Side-chain swaps in an antibody Fv against an SCP2 domain-containing protein

The target is an SCP2 domain-containing protein from Bacillaceae: MVDLIKAWLDEVNRKQAVRLLLKGVLFSFSVKTEQNVHTVKIENGLIFLYEEGNPPSLVKWIEAQNDVLQSILTGERKLREAVKERTAATTCTLRELLLLESLFFLAKPDITNANFTCKT

The starting Fv, numbered sequentially along each chain: VH: EVQLVESGGGVVQPGRSLRLSCAASEFTFSDHDMHWVRQAPGKGLEWVALITDGGSKKYYADSVKGRFTISRDNSKNTLYLQMNSLRAEDTAVYYCARSIVGGKWISANMDVWGQGTTVTVSS VL: EIVMTQSPAFMSATPGDKVNISCKASQDVYYKVNWYQQKPGEAAIFIIQETFFLQPGISPRFSGSGYGTDFTLTINNIESEDAAYYFCLQIKTLPLTFGGGTKVEIK

Here is the predicted structure of the unmutated complex.
Amino acid sequence: MVDLIKAWLDEVNRKQAVRLLLKGVLFSFSVKTEQNVHTVKIENGLIFLYEEGNPPSLVKWIEAQNDVLQSILTGERKLREAVKERTAATTCTLRELLLLESLFFLAKPDITNANFTCKT
Amino acid sequence: EVQLVESGGGVVQPGRSLRLSCAASEFTFSDHDMHWVRQAPGKGLEWVALITDGGSKKYYADSVKGRFTISRDNSKNTLYLQMNSLRAEDTAVYYCARSIVGGKWISANMDVWGQGTTVTVSS
Amino acid sequence: EIVMTQSPAFMSATPGDKVNISCKASQDVYYKVNWYQQKPGEAAIFIIQETFFLQPGISPRFSGSGYGTDFTLTINNIESEDAAYYFCLQIKTLPLTFGGGTKVEIK
Repeated sequence: MVDLIKAWLDEVNRKQAVRLLLKGVLFSFSVKTEQNVHTVKIENGLIFLYEEGNPPSLVKWIEAQNDVLQSILTGERKLREAVKERTAATTCTLRELLLLESLFFLAKPDITNANFTCKT
Repeated sequence: EVQLVESGGGVVQPGRSLRLSCAASEFTFSDHDMHWVRQAPGKGLEWVALITDGGSKKYYADSVKGRFTISRDNSKNTLYLQMNSLRAEDTAVYYCARSIVGGKWISANMDVWGQGTTVTVSS
Repeated sequence: EIVMTQSPAFMSATPGDKVNISCKASQDVYYKVNWYQQKPGEAAIFIIQETFFLQPGISPRFSGSGYGTDFTLTINNIESEDAAYYFCLQIKTLPLTFGGGTKVEIK
């Protein structure tokens, strides 16, 4: 899961058109998996994994099973649809969900080119 | 605003039965998994039982399995605990607790607790 | 069953202190530890969800940290209103199990 999140973060930062959505945004959220929490920060027009100990106070979160998170991160499923269907849960506001959904849709990580998954 | 109110506690002899009730208000009761938690006098908290939002699955602490039955009536917004074969060690304040909505997951994030009802099992 | 061991059982603090309460699990519980505050004669109050997530209405002086088996509740700038029992709860595996509690008094 963390490797998919990192690949997504790299794709967001690489695409100039996607990075325009980050201008003036200060926002942190956590991706809650069954085993781990991964906190992401948007600041100064960039998005990155927060690797310091504790997440920021009052951080918003998204929770889902790994297969649902993968489908959201690859753009196969819309974040708002997963929340409506209760296959994902969140503390994010609608505005925050719309931002994240746009980032997931526009910055799909290239996991299909990883070949090791396809060849085995 | 969200409220849970327990009732049905009292003093009973060992081997007797009691039925606790928990009345829920100001939220959609049927969306939430529900719990019972107890606290013996001067002691810590002990999780007792959980029932899923639709009532299809029930789980118990080993100390009460076979003696206690958790149930709910979503049409009455009420949670129940039937306590049979009571023992001195069941003496406690019994709290009703709501979990945050879990959807398809069982939720143990108990966010709202009642004020409790006291059960005393006097030998 | 997963045993949660809290320490200390009791502490006394001065207003403005930073207080740490430890909770250790007998098995890996990932990040799945909640924290509760209980004042005498009252219901418990949910303060930290799943190690990290401060609940709405709870002072940002409270924070949590940990992963696996070692967890900490931290209270910065402790105030007289923070005098209470504090309990951790593991939520990874049924049966759910609380720590033994930590009584915090303010001088």

All structures and binding effects described here are computed predictions, not laboratory measurements.

The first candidate combines light Y31H, F52P and L54N, and ranks far lower than the start. Originally, light Y31 lies against target K32, Q35, N36 and V37 and hydrogen-bonds to the T33 backbone, light F52 meets target V37 and P55, and light L54 meets target L58. The variant cannot be placed reliably, so lost packing is only a plausible cause.

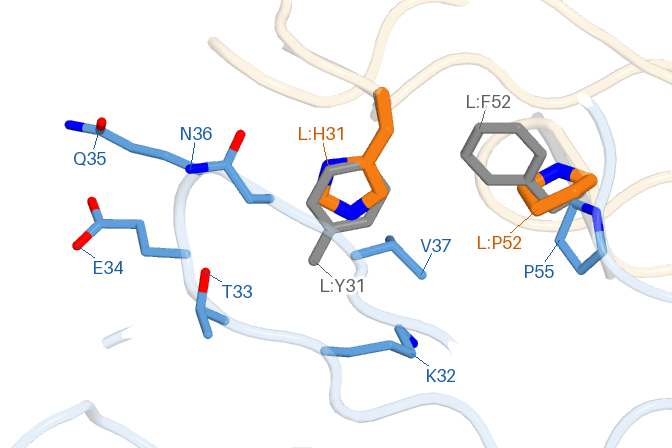
Light Y31H and F52P overlaid on the earlier pose near target K32, V37 and P55, with old side chains gray, new ones orange and target residues blue. These views use one predicted model apiece and draw its polar contacts as dashes; the text counts only contacts that most of the models share.

Light Y30V with Y31I is predicted to be severely damaging. Light Y30 normally rests on target Q35. Small branched side chains may not cover what the two rings cover, though there is no dependable pose to check.

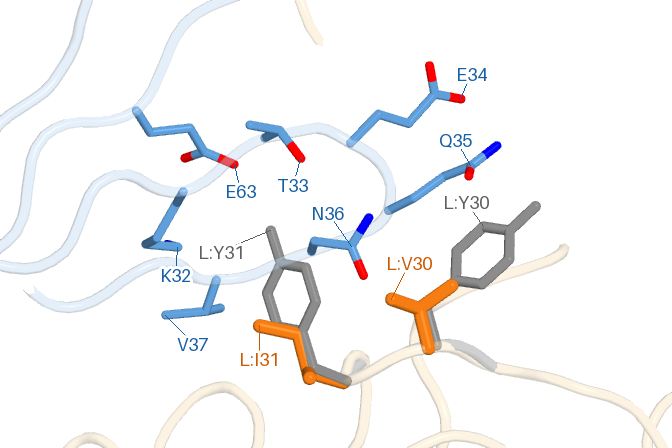
Light Y31I and Y30V overlaid on the earlier pose, beside target K32 through V37.

With light Y31Q and K32N, predicted affinity falls steeply and the binding mode becomes uncertain. Light K32 only grazes target E34, so the lost tyrosine is the likelier cause.

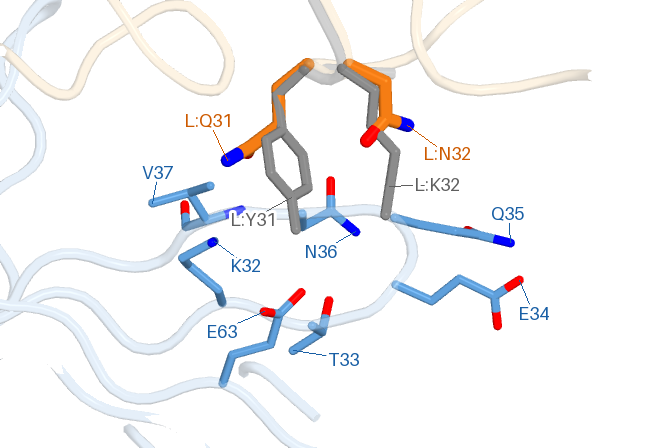
Light Y31Q and K32N on the earlier pose, near target E34, Q35 and E63.

Light Y30R alone ranks far lower, again without a trustworthy pose. The ring's contact with target Q35 may matter more than it appears to, or arginine may be unwelcome here. The start remains the current lead.

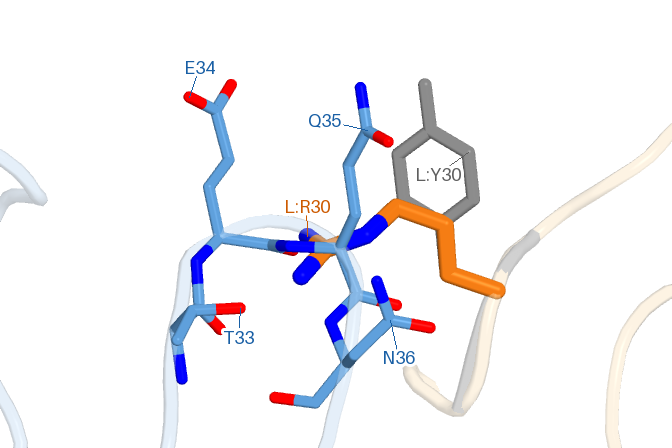
Light Y30R on the earlier pose, beside target T33 through N36.

Pairing heavy V101I with light F52Y is predicted to be advantageous, and this becomes the current lead. Heavy 101 still just brushes target R86, and light 52 still sits on target V37 and P55, so the contacts do not explain the gain.

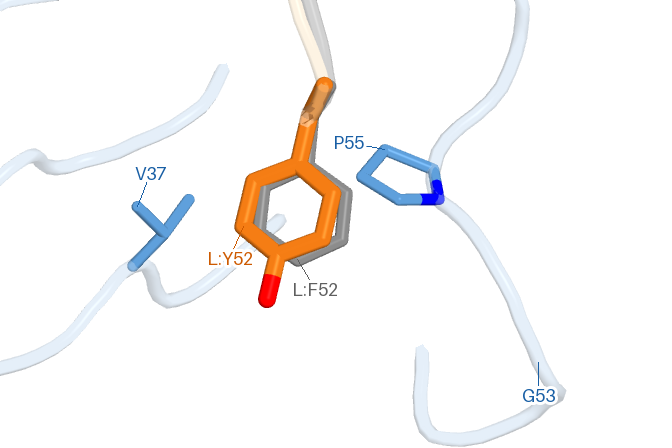
Light F52Y with target V37, G53 and P55.

A candidate carrying heavy G103W with light Y30E and Y31W ranks far below the current lead. It adds bulk where glycine skims target R86 and replaces both tyrosines around target Q35. No reliable complex emerges, and the effects cannot be separated.

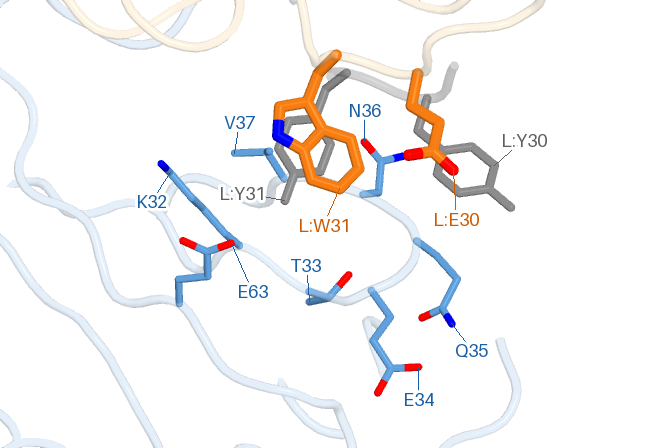
Light Y31W and Y30E beside target K32 through V37.

When heavy D31F and K104N accompany light Y31W, predicted affinity falls sharply. Besides altering the tyrosine, this removes the heavy D31 charge that pairs with target R86 and the lysine that leans on target T87. The new arrangement is too uncertain to read.

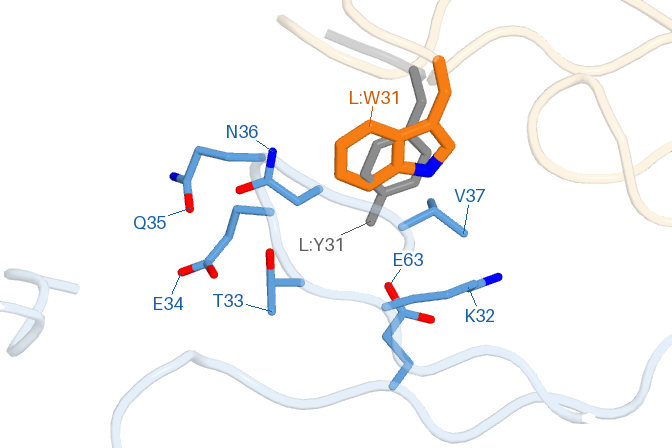
Light Y31W among target K32, Q35, N36 and V37.

Heavy W105H ranks higher and is carried forward. Tryptophan lies against target Q65 and T87, whereas histidine keeps the Q65 contact and adds a hydrogen bond to it. Elsewhere, heavy D53 forms a salt bridge with target R86, the heavy D31 backbone hydrogen-bonds to that arginine, and light K32 pairs with target E34, while light Y31 loses its packing on target K32. The smaller ring may let the interface settle into these polar contacts.

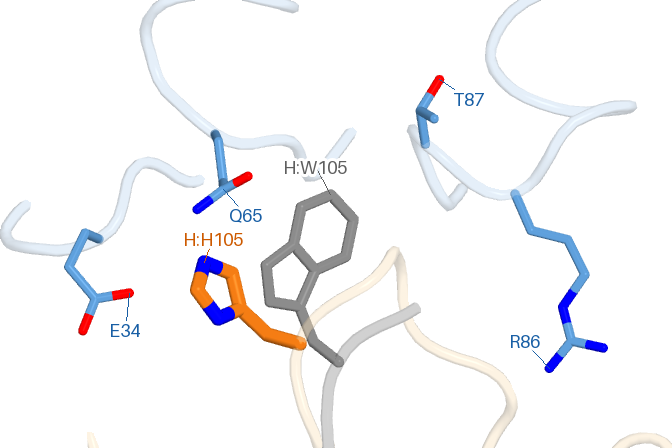
Heavy W105H with target Q65, R86 and T87.

The swap heavy I100K is predicted to be damaging and is dropped. Isoleucine rests on target W61, while lysine finds no lasting partner, suggesting that a hydrophobic side chain suits this spot better. Light K32 gains a salt bridge to target E63, but the recently acquired bonds to target R86 disappear.

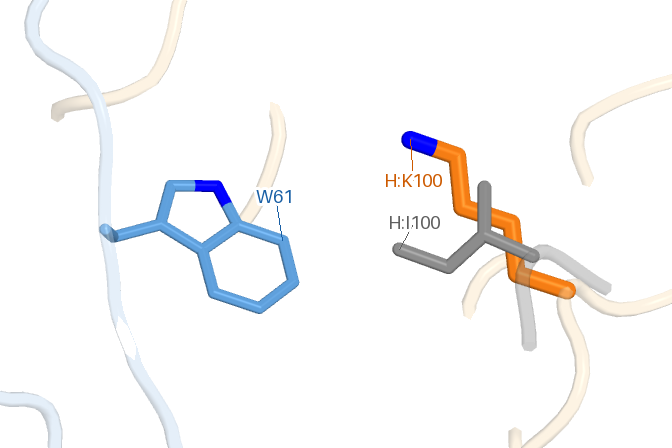
Heavy I100K beside target W61.

With heavy K104S, light E50D and light Y52F together, predicted affinity rises, and all three enter the current lead. Light D50 keeps the salt bridge to target K32 and now packs against it too, though it remains near the like-charged target E63. Light F52 retains the tyrosine's contacts. Heavy S104 gives up packing on target T87 and a backbone hydrogen bond to target R86.

Around them, light Y31 regains target K32, light K32 pairs with target E63, and heavy D31 packs against target R86, while heavy D53 loses its salt bridge and heavy I100 leaves target W61. A better fit around target K32 may outweigh the losses, but no single swap can take the credit.

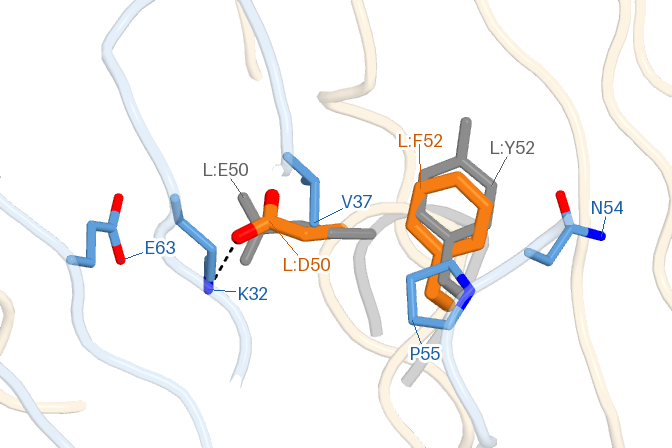
Light Y52F and E50D with target K32, V37, P55 and E63.

Light Y31R on its own ranks far lower. Arginine keeps the hydrogen bond to the target T33 backbone and the packing on target K32 and V37, and even forms a salt bridge with target E63. However, it loses target Q35 and N36 and brings positive charge close to target K32, while light K32 loses its own bridge to target E63. The new ion pair seems a poor exchange for the broad fit of tyrosine.

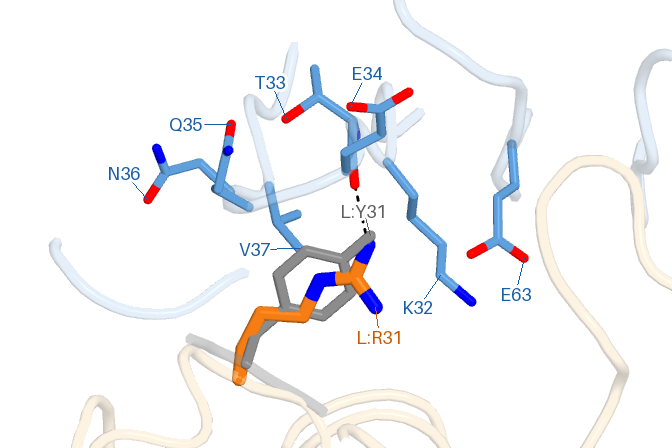
Light Y31R with target K32, Q35, N36 and E63.

Combining heavy S104T with light Y31W and F53Y is predicted to be highly damaging, and leaves no credible pose. Light F53 normally nestles among target S30, K32, V37, V59 and W61, a largely nonpolar patch where a hydroxyl might fit badly. Light Y31W could equally be responsible.

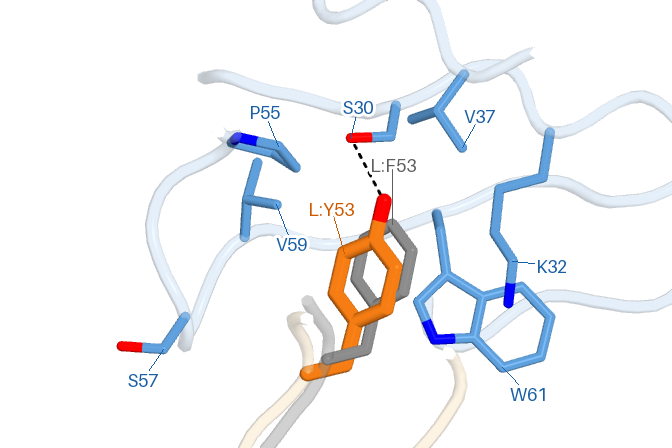
Light F53Y among target S30, K32, V37, V59 and W61.

For heavy I101E and G102E with light D50E, predicted affinity falls a long way. Heavy E101 trades packing on target R86 for a salt bridge, but heavy E102 approaches the acidic target E63. Light E50 keeps its bridge to target K32 without the packing, and light K32 no longer pairs with target E63. Crowded negative charge probably contributes.

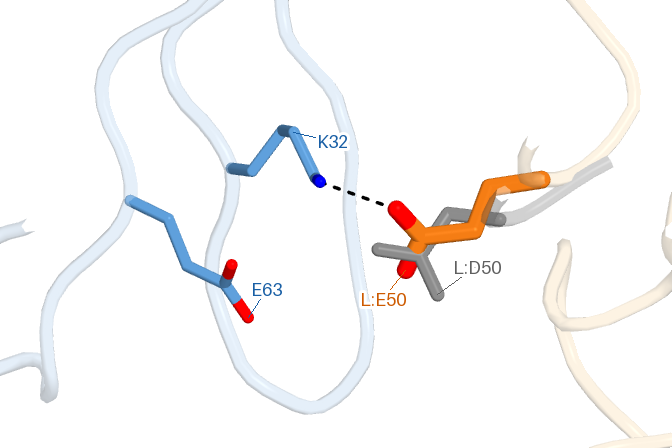
Light D50E with target K32 and E63.

The candidate with light Y31H, F53L and L54I ranks far lower and has no convincing placement. It shrinks two extensively engaged rings and alters light L54, which lies along target S57 and L58 and shares a backbone hydrogen bond with S57. Any of the three could matter.

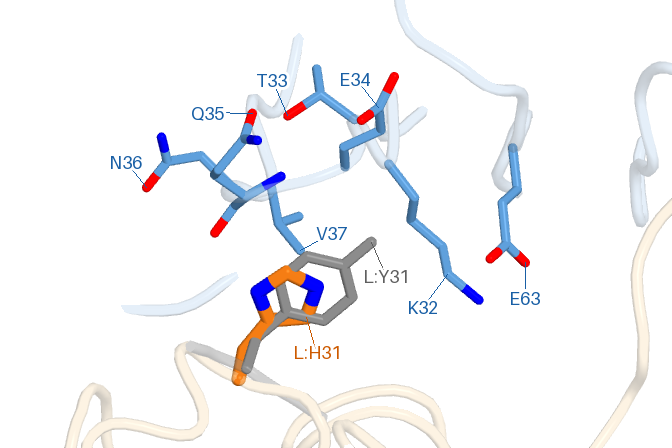
Light Y31H overlaid on the earlier pose, beside target K32 through V37.

Heavy H32F, G102R and H105W together are predicted to be advantageous and join the current lead. Heavy R102 packs against target A89, which glycine hardly reaches. Heavy H105 has by now lost its steady contact, and the restored tryptophan spreads over target E63, A64 and Q65. Heavy 32 has no stable partner either way. Added packing is the likely benefit, and the preferred ring at heavy 105 may depend on its neighbours.

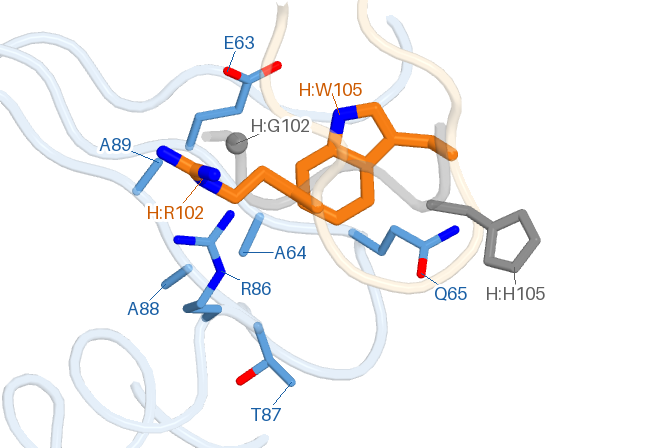
Heavy G102R and H105W near target E63, A64, Q65 and A89, with the old binder overlaid on the new pose.

With light F52V, F53V and L54P, predicted affinity falls heavily. The valines replace rings that cover target V37, P55, V59 and W61, and proline lacks the amide hydrogen that may serve the backbone bond to target S57. This is inference, since the variant has no reliable pose.

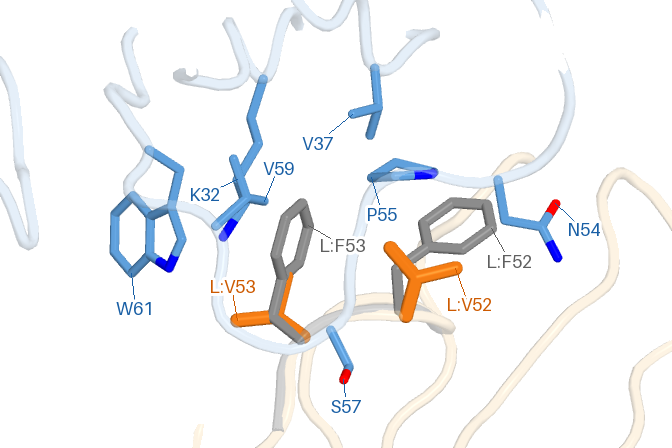
Light F53V and F52V on the earlier pose, near target V37, P55, V59 and W61.

The best design overall carries heavy H32F, V101I, G102R and K104S and light E50D, with heavy W105 and light F52 back as they began. It ranks far higher than the start, and its interface is predicted with confidence.

Its sequence is: VH: EVQLVESGGGVVQPGRSLRLSCAASEFTFSDFDMHWVRQAPGKGLEWVALITDGGSKKYYADSVKGRFTISRDNSKNTLYLQMNSLRAEDTAVYYCARSIIRGSWISANMDVWGQGTTVTVSS VL: EIVMTQSPAFMSATPGDKVNISCKASQDVYYKVNWYQQKPGEAAIFIIQDTFFLQPGISPRFSGSGYGTDFTLTINNIESEDAAYYFCLQIKTLPLTFGGGTKVEIK

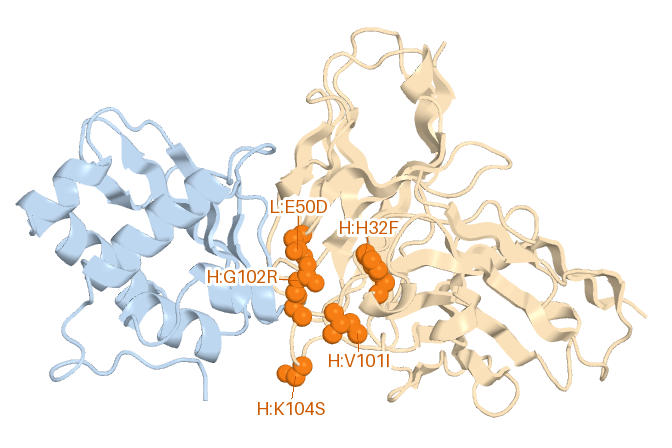
The whole final complex, with the target pale blue, the binder pale orange and side chains that differ from the start as orange spheres.

Against this target, the predictions favor an aromatic light-chain surface. Tyrosines at light 30 and 31 cover target K32, Q35, N36 and V37, phenylalanine or tyrosine at light 52 meets target V37 and P55, and light F53 and L54 extend the contact over target S57 to V59 and W61. Framework light Y67 adds hydrogen bonds to target Q35 and N36. Among these positions, only light 30 and 31 are tested by single swaps.

The favored charge pairs are light D50 with target K32 and light K32 with target E63. The heavy chain appears more adaptable, and the best model has its D31 on target R86, R102 on target A89 and W105 across target E63 to Q65. The predictions argue against replacing light Y30 or Y31, removing the rings at light 52 and 53, putting lysine at heavy 100 and, more tentatively, adding acidic side chains near target E63. A new salt bridge alone is no assurance of higher predicted affinity.